# Tuning an antibody Fv against a Planctomycetaceae protein

The target is a carboxypeptidase regulatory-like domain-containing protein from Planctomycetaceae.

Target sequence (residues written without a prefix): MGTVSGVLKIDNKEFSSGEIHLTSVDQGAGASANLTAGGAFQIDGKLPVGDYKVYITKPSLGDVPPSEDGNPELRQPLKDVAKKYQSEATTDKVVTVSEGANTLDVELTP

Starting Fv (heavy chain H:, light chain L:, each numbered sequentially): VH: QVQLQQPGAELVQPGTSVRLSCKASGYTFTKYIMHWVKQRPGQGLEWIGEIWPEWGYANYNEKFKTKATLTVDKSSSTAYMQLSSLTSEDSAVYYCTRYDHHTDAFDYWGQGTLVTVSA VL: DIQMTQSPASLSASVGETVTITCRASGNIDDTVAWYQQKQGKSPQLLVYNGIILADGVPSRFSGSESGTQYSLKINSLQPEDFGSYYCQHSIYLPFTFGSGTKLELK

Co-folded model of the target and the binder:
Amino acid sequence: MGTVSGVLKIDNKEFSSGEIHLTSVDQGAGASANLTAGGAFQIDGKLPVGDYKVYITKPSLGDVPPSEDGNPELRQPLKDVAKKYQSEATTDKVVTVSEGANTLDVELTP
Amino acid sequence: QVQLQQPGAELVQPGTSVRLSCKASGYTFTKYIMHWVKQRPGQGLEWIGEIWPEWGYANYNEKFKTKATLTVDKSSSTAYMQLSSLTSEDSAVYYCTRYDHHTDAFDYWGQGTLVTVSA
Amino acid sequence: DIQMTQSPASLSASVGETVTITCRASGNIDDTVAWYQQKQGKSPQLLVYNGIILADGVPSRFSGSESGTQYSLKINSLQPEDFGSYYCQHSIYLPFTFGSGTKLELK
């Protein structure tokens, strides 16, 4: 089991507008965290040791109040994240979780 | 397991009202927007409206604004749609479906309730 | 309101053939197109979202594509379980709208 935190960069720039997902390639385990200032993220709890696919989604809906126009700003895709990184099925980014504390430098290409 | 449970059928008379239910389970009800979709026999899908369960706030397709009323009961994780002043044009299958803001799509659907308005 | 013009309305094909279904949006929707499959007597099921991304568990013979305001669903090497109706849908601006549907039938 390992704890996971880190920083997300896209094209060597910190990216903080989203939610990072880690999905185990073979163990049925996964977790996610919102990205914060500086592209930082922290996974709550621990993950089994192994390899994880990384993908990025829009931030959690949270406590955003509804509006009469249906909040179209929340429904737009992440334009600054390549589409391949927006789904478990299409991402080619893999990170390794080791026993103990893991501080990951996650770099995605444009 | 995400499930949206709807009753299978309702037989109703013209000019009356009916309230359709959609019982959600397997996820946090208030974190997802619930939508309703109409499908007349042999025809396509038509969006009725959405309801934000945390606020009980609904937006409607203008075509349905005087026909449908969307509500929720957060304590039972149940969404409701009332259809009023029923006519034969309201005979259709009505689906509740969950909107997933990560995919901007309807990822889970109820089995649908067939409403038949008898002449 | 955004209109989704879907074609063809019906399509007959044999197992093993490749088919393409198209939708044209009446305005810019930033590729927020979903595709649904509906088998006879069943609820719709999500196949593709965000124009090109396959939903979990969807076979790789399905693919979405996009060009401007035109979106396509392609099914390579049709299988018997692929027959049914297909709908495109946009989900940025209210009201959400569906294409009129394509019924894919076994030849």

All structures and binding effects here are computed from models of the interface, not measured.

## CDR-H2 and the surroundings of target R75

The first variant is H:Y57Q/H:Y99R/L:L94P/L:F96Y, and its predicted binding is weaker. H:Y57 lies along target P66, S67 and E68 and hydrogen-bonds to the E68 backbone, whereas glutamine keeps only P66. Arginine at H:99 replaces a hydrogen bond to R75 with a positive charge near K58 and R75, a plausible source of repulsion. L:P94 leaves D69 and G70 for R75, to which L:Y96 also hydrogen-bonds. No swap can be blamed alone, and the starting Fv remains the working design.

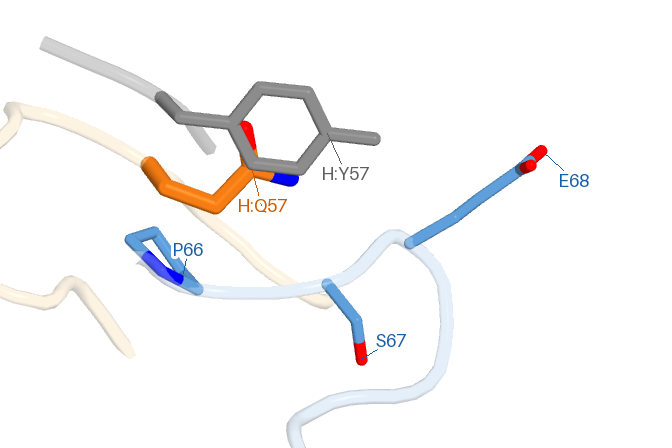
H:Y57Q beside target P66, S67 and E68, with the old side chain gray, the new one orange and the target's residues blue. These views use one predicted model apiece and draw its polar contacts as dashes; a bond that most other predictions lack is treated as absent in the text.

With L:F96W, computed binding is about the same. Either ring rests against target R75, as aromatic faces often do against arginine, while CDR-L1 loses some contact with P77 and K79. The larger ring brings no evident benefit, so phenylalanine stays.

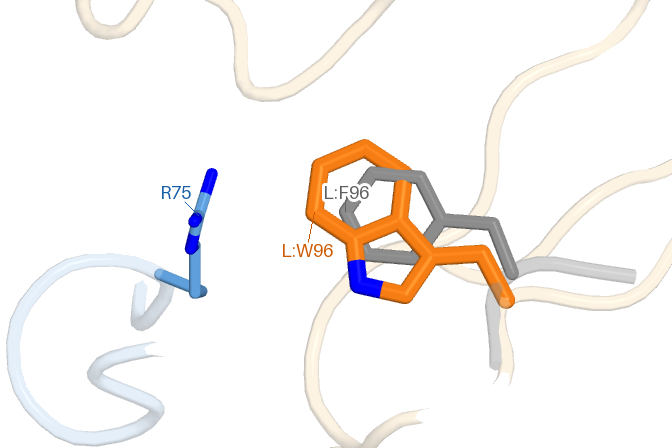
L:F96W next to target R75.

H:H102Q, in CDR-H3, leaves predicted binding essentially level. Histidine hydrogen-bonds to target E19 and touches T57; glutamine instead leans on K58 and bonds to its backbone. One polar arrangement seems to substitute for the other, and histidine is retained.

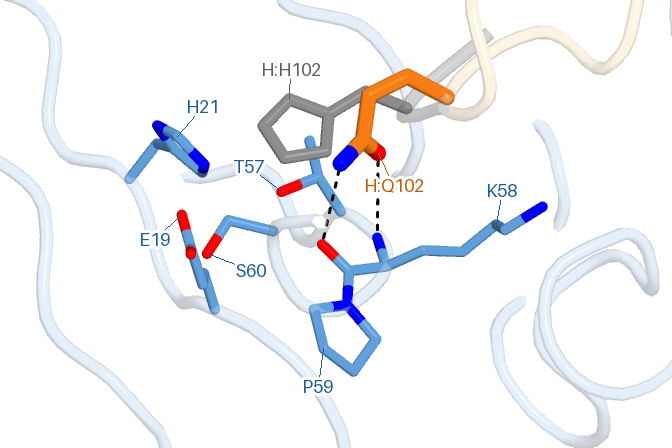
H:H102Q with target E19, H21 and T57 through S60.

Swapping H:N59S makes predicted binding much weaker. This CDR-H2 asparagine hydrogen-bonds to the target's S67 backbone and touches E68, while serine makes no lasting contact. H:Y57 picks up a bond to S67, but H:Y99 lets go of R75 and H:W55 of D63. Serine is probably too short to hold this part of the loop, so asparagine stays.

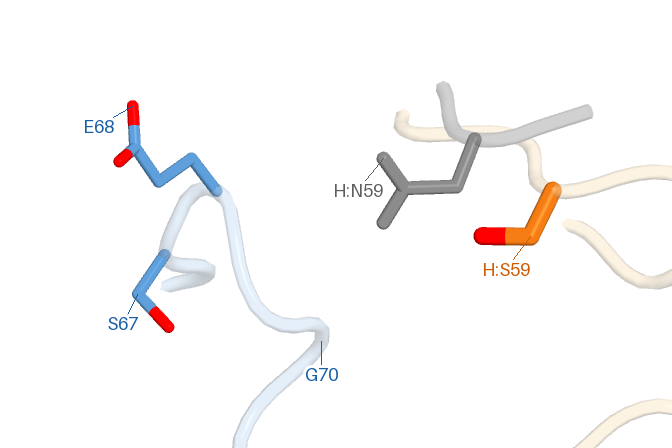
H:N59S near target S67, E68 and G70.

Computed binding goes down with H:W52F. The CDR-H2 tryptophan spans target L61, P66 and N71, whereas phenylalanine reaches only P66, and the bond from H:Y99 to R75 disappears. The broad indole ring apparently covers the loop in a way the smaller ring cannot, and it is kept.

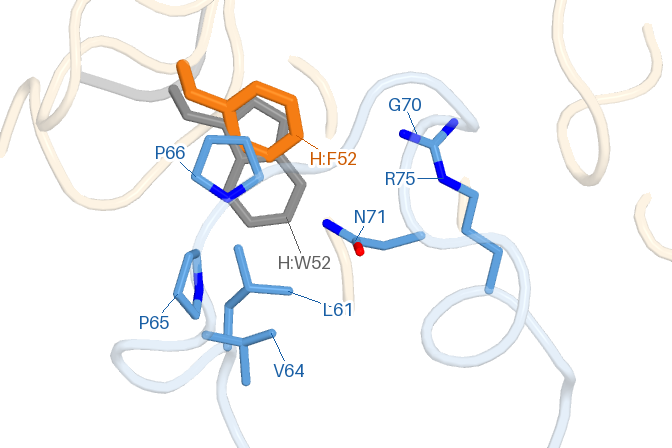
H:W52F among target L61, V64, P65, P66, G70, N71 and R75.

## CDR-H3 and the target's K58–L61 stretch

The next variant pairs H:H101N/H:D104G, and predicted binding is much stronger. Histidine at H:101 bonds to the backbone of target P59 and L61. Asparagine bonds to the backbone of P59 and L74 while still touching L61, so its compact amide links separate stretches of the loop. Glycine at H:104 gives up aspartate's salt bridge to K58 and its contact with R75.

The gain may come from the amide's fit, from the room and flexibility glycine provides, or from both. The pair enters the working design.

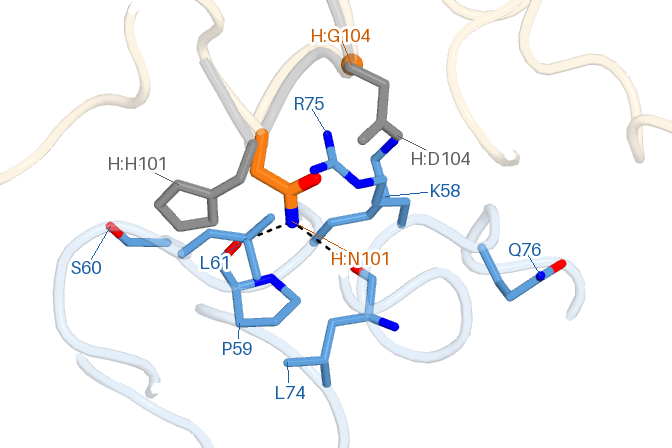
H:H101N/H:D104G with target K58 through L61 and L74 through Q76.

For H:Y99E/L:D31H, computed binding falls. Glutamate forms a salt bridge with target R75 in place of tyrosine's hydrogen bond and ring contact. However, L:31 loses its salt bridge to K83, and the histidine only grazes P77. H:N101 also shifts from P59, L61 and L74 toward S60. A new charge pair evidently need not pay for disruption around it, and neither swap is kept.

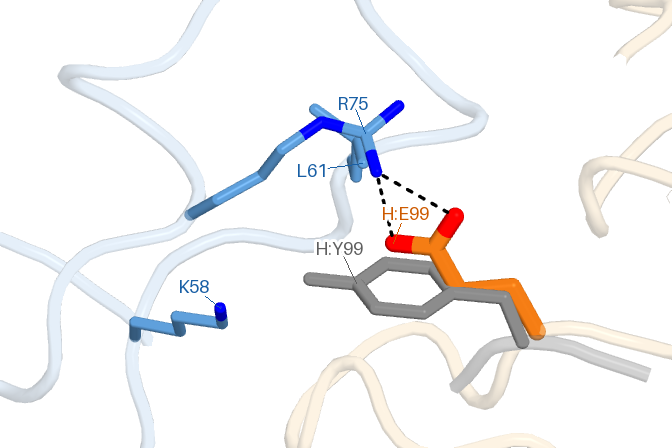
H:Y99E near target K58, L61 and R75.

H:N101K sends computed binding sharply down. Lysine lies against target P59 and S60 and bonds to K58 through its own backbone, but asparagine's bonds to P59 and L74 are gone, as is its contact with L61. A long, positive side chain probably suits this spot between K58 and R75 poorly. Because this swap stands alone, it supports keeping asparagine.

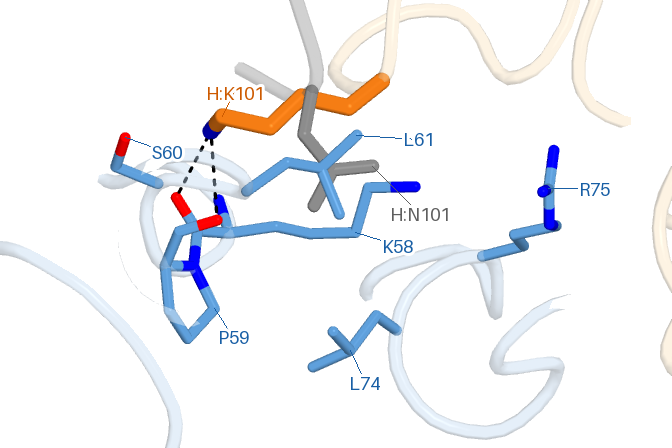
H:N101K with target K58 through L61, L74 and R75.

Predicted binding is far weaker for H:K31Y/H:N59T/H:N101E/L:I92T. H:31 loses its backbone bond to target G62, and threonine at H:59, like serine earlier, fails to hold S67 and E68. Glutamate at H:101 still touches L61 but lacks the bonds to P59 and L74, while L:92 loosens against P72 and Q76. The losses at H:59 and H:101 echo the single swaps, though their shares here are unknown. The variant is set aside.

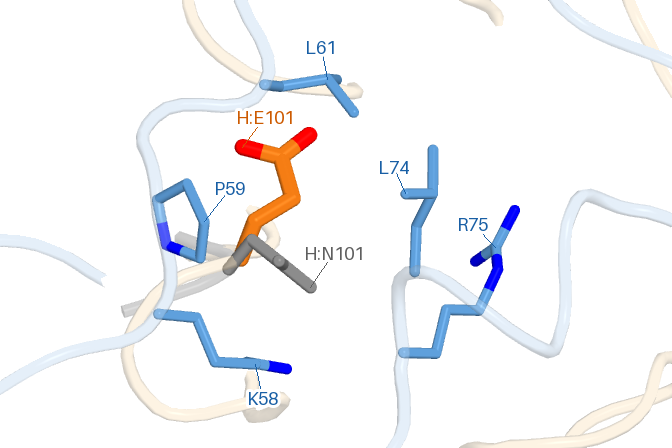
H:N101E near target K58, P59, L61, L74 and R75.

## The interface rim and the far side of CDR-H3

L:I52K makes little difference to predicted binding. The CDR-L2 isoleucine rests against target K83; lysine puts a like charge nearby, and the salt bridge from framework L:E66 to K83 is lost. These changes look unfavorable, so the contacts do not readily explain the even result. Isoleucine stays.

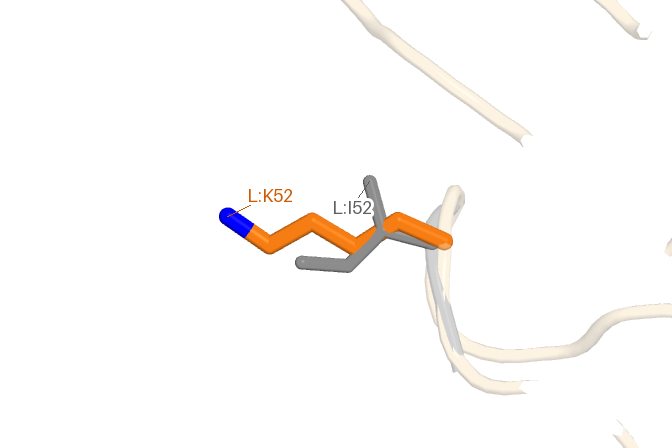
L:I52K, with the old binder laid onto the new pose and no target residue close enough to draw.

With H:E54K, computed binding goes up. Glutamate at this CDR-H2 position only brushes target G62, whereas lysine lies against D63 and forms a salt bridge with it. Reversing the charge beside an acidic residue is the likely benefit, although L:N50 also gains a hydrogen bond to Q86. H:K54 joins the working design.

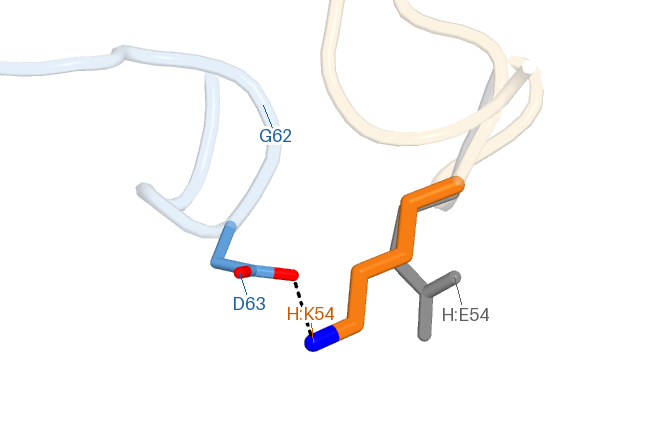
H:E54K beside target G62 and D63.

Predicted binding holds roughly steady after H:T103I. Both side chains are only marginally in contact with target K58, so the added hydrophobic surface has little to meet. H:Y99 loses its bond to R75 without evident cost, which cautions against blaming that bond for earlier declines. Threonine is retained.

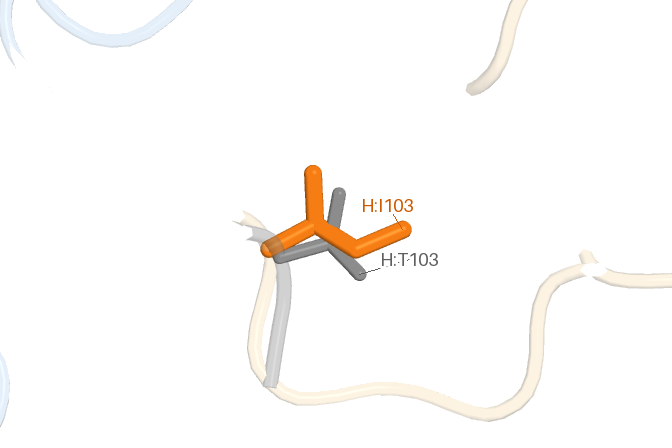
H:T103I, with no target residue close enough to draw.

The swap L:D30Y weakens predicted binding. The CDR-L1 aspartate touches target P77 and forms a salt bridge with K79, while tyrosine trades these for contact with Q76. L:N50 also loses its backbone bond to K83. This basic edge of the target seems to prefer an acid to a large ring, and aspartate stays.

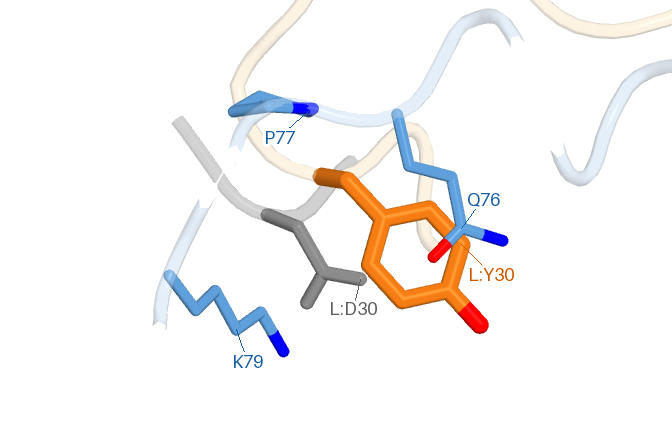
L:D30Y with target Q76, P77 and K79.

Computed binding drops with H:G104Y. Where glycine hardly reaches the target, tyrosine presses against K58, R75 and P77 and hydrogen-bonds to Q86 and the L78 backbone. Meanwhile, H:H102 loses contact with H21 and S60. The ring may displace its neighbors or cost the loop a shape that glycine allows. Extra contact does not guarantee a better fit, and glycine is kept.

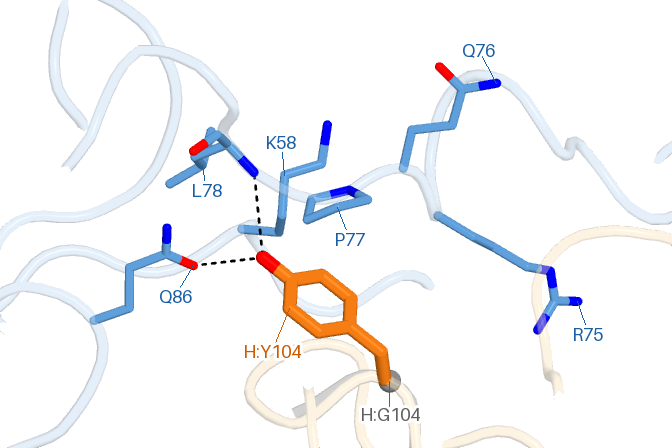
H:G104Y among target K58, R75 through L78, and Q86.

## CDR-H1 and the loops it is varied with

The variant H:K31E/H:I33L/L:T32E/L:I53L has stronger predicted binding. H:E31 keeps the backbone bond to target G62 and adds a backbone-mediated bond to S60, while H:L33 preserves the contact with L61. At L:32, a loosely placed threonine becomes a glutamate that forms a salt bridge with K58. L:L53 extends its contact from Q86 to S87 as well.

The salt bridge is an appealing explanation, since K58 lost its acidic partner with H:D104G, but no variant isolates it. All four swaps pass into the working design.

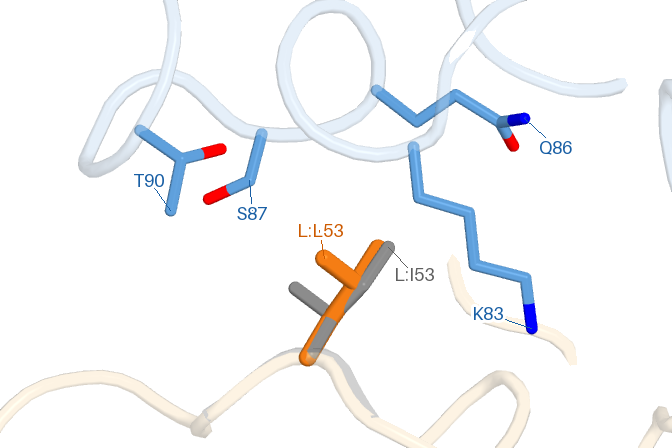
L:I53L near target K83, Q86, S87 and T90.

H:L33V/H:G104Y/L:I52P/L:L94P lowers computed binding greatly. Valine still touches target L61, and L:P52 still touches K83. This time H:Y104 meets only K58, and L:P94 again abandons D69 and G70 for R75. H:E31 loses its bond to G62 and sits near the like charge of D63. Tyrosine at H:104 was already unfavorable alone, and the prolines may constrain the light-chain loops further. None of these swaps is adopted.

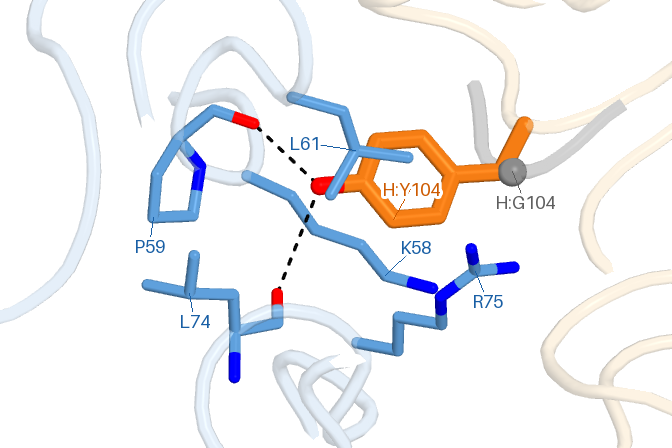
H:G104Y with target K58, P59, L61, L74 and R75.

With H:E31R/H:L33I/H:N101T/H:G104M, predicted binding is much weaker. Arginine adds salt bridges to target E19 and D63, and isoleucine keeps L61. Yet threonine at H:101 lacks the bonds to P59 and L74, methionine pushes in against K58 and R75 through P77, and L:E32 loses its bridge to K58. Disturbing the asparagine–glycine pair plausibly outweighs the new charge pairs, although the swaps cannot be separated. The working design is unchanged.

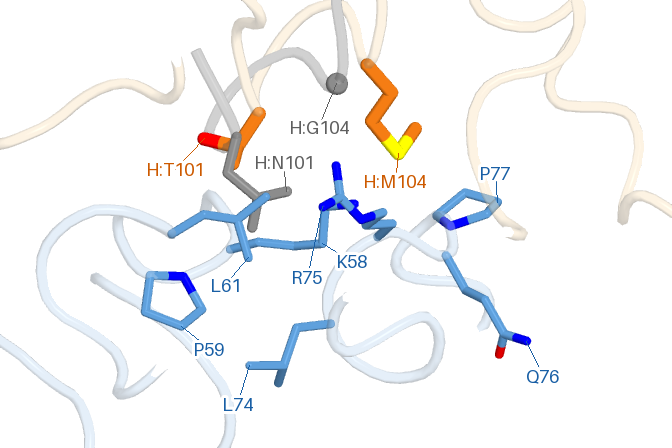
H:N101T/H:G104M among target K58, P59, L61 and L74 through P77.

H:E31Q leaves computed binding about where it was. Glutamine keeps the same bonds to target S60 and G62, which run through the binder's backbone and need no side-chain charge. This suggests that the negative charge at H:31 contributes little to the earlier four-swap gain. Glutamate stays.

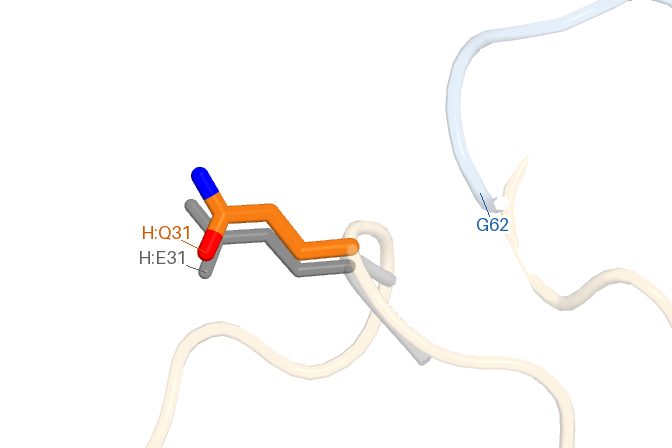
H:E31Q beside target G62.

## The complete interface

The best design overall carries H:K31E/H:I33L/H:E54K/H:H101N/H:D104G/L:T32E/L:I53L. Its predicted binding is much stronger than that of the starting Fv, and its interface is modelled with confidence.

Final sequence: VH: QVQLQQPGAELVQPGTSVRLSCKASGYTFTEYLMHWVKQRPGQGLEWIGEIWPKWGYANYNEKFKTKATLTVDKSSSTAYMQLSSLTSEDSAVYYCTRYDNHTGAFDYWGQGTLVTVSA VL: DIQMTQSPASLSASVGETVTITCRASGNIDDEVAWYQQKQGKSPQLLVYNGILLADGVPSRFSGSESGTQYSLKINSLQPEDFGSYYCQHSIYLPFTFGSGTKLELK

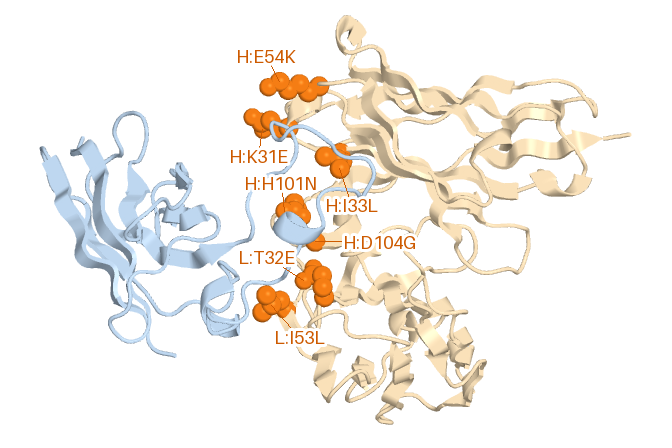
The whole final complex, with the target pale blue, the binder pale orange and side chains that differ from the start as orange spheres.

The predictions favor a binder that grips the target's long loop from K58 to K79. In CDR-H2, that means tryptophan at H:52 against L61 through G70 and asparagine at H:59 to reach the S67 backbone, with H:W55 and H:Y57 lying along the loop. In CDR-H3, they favor asparagine at H:101, linking the P59 and L74 backbones, together with glycine at H:104.

Around this core, the models favor complementary charges: lysine at H:54 for D63, aspartate at L:30 for K79 and, less certainly, glutamate at L:32 for K58. Target R75 is met by H:E50 and an aromatic ring at L:96. H:31, H:102, H:103 and L:52 each tolerate an alternative side chain.

The changes to avoid, by these predictions, are shrinking H:52 or H:59, replacing the amide at H:101, putting bulk at H:104 and trading the acid at L:30 for a ring. Proline at L:94 is also suspect, though it appears only alongside other swaps. New contacts seem worthwhile only when the existing hold on the loop survives.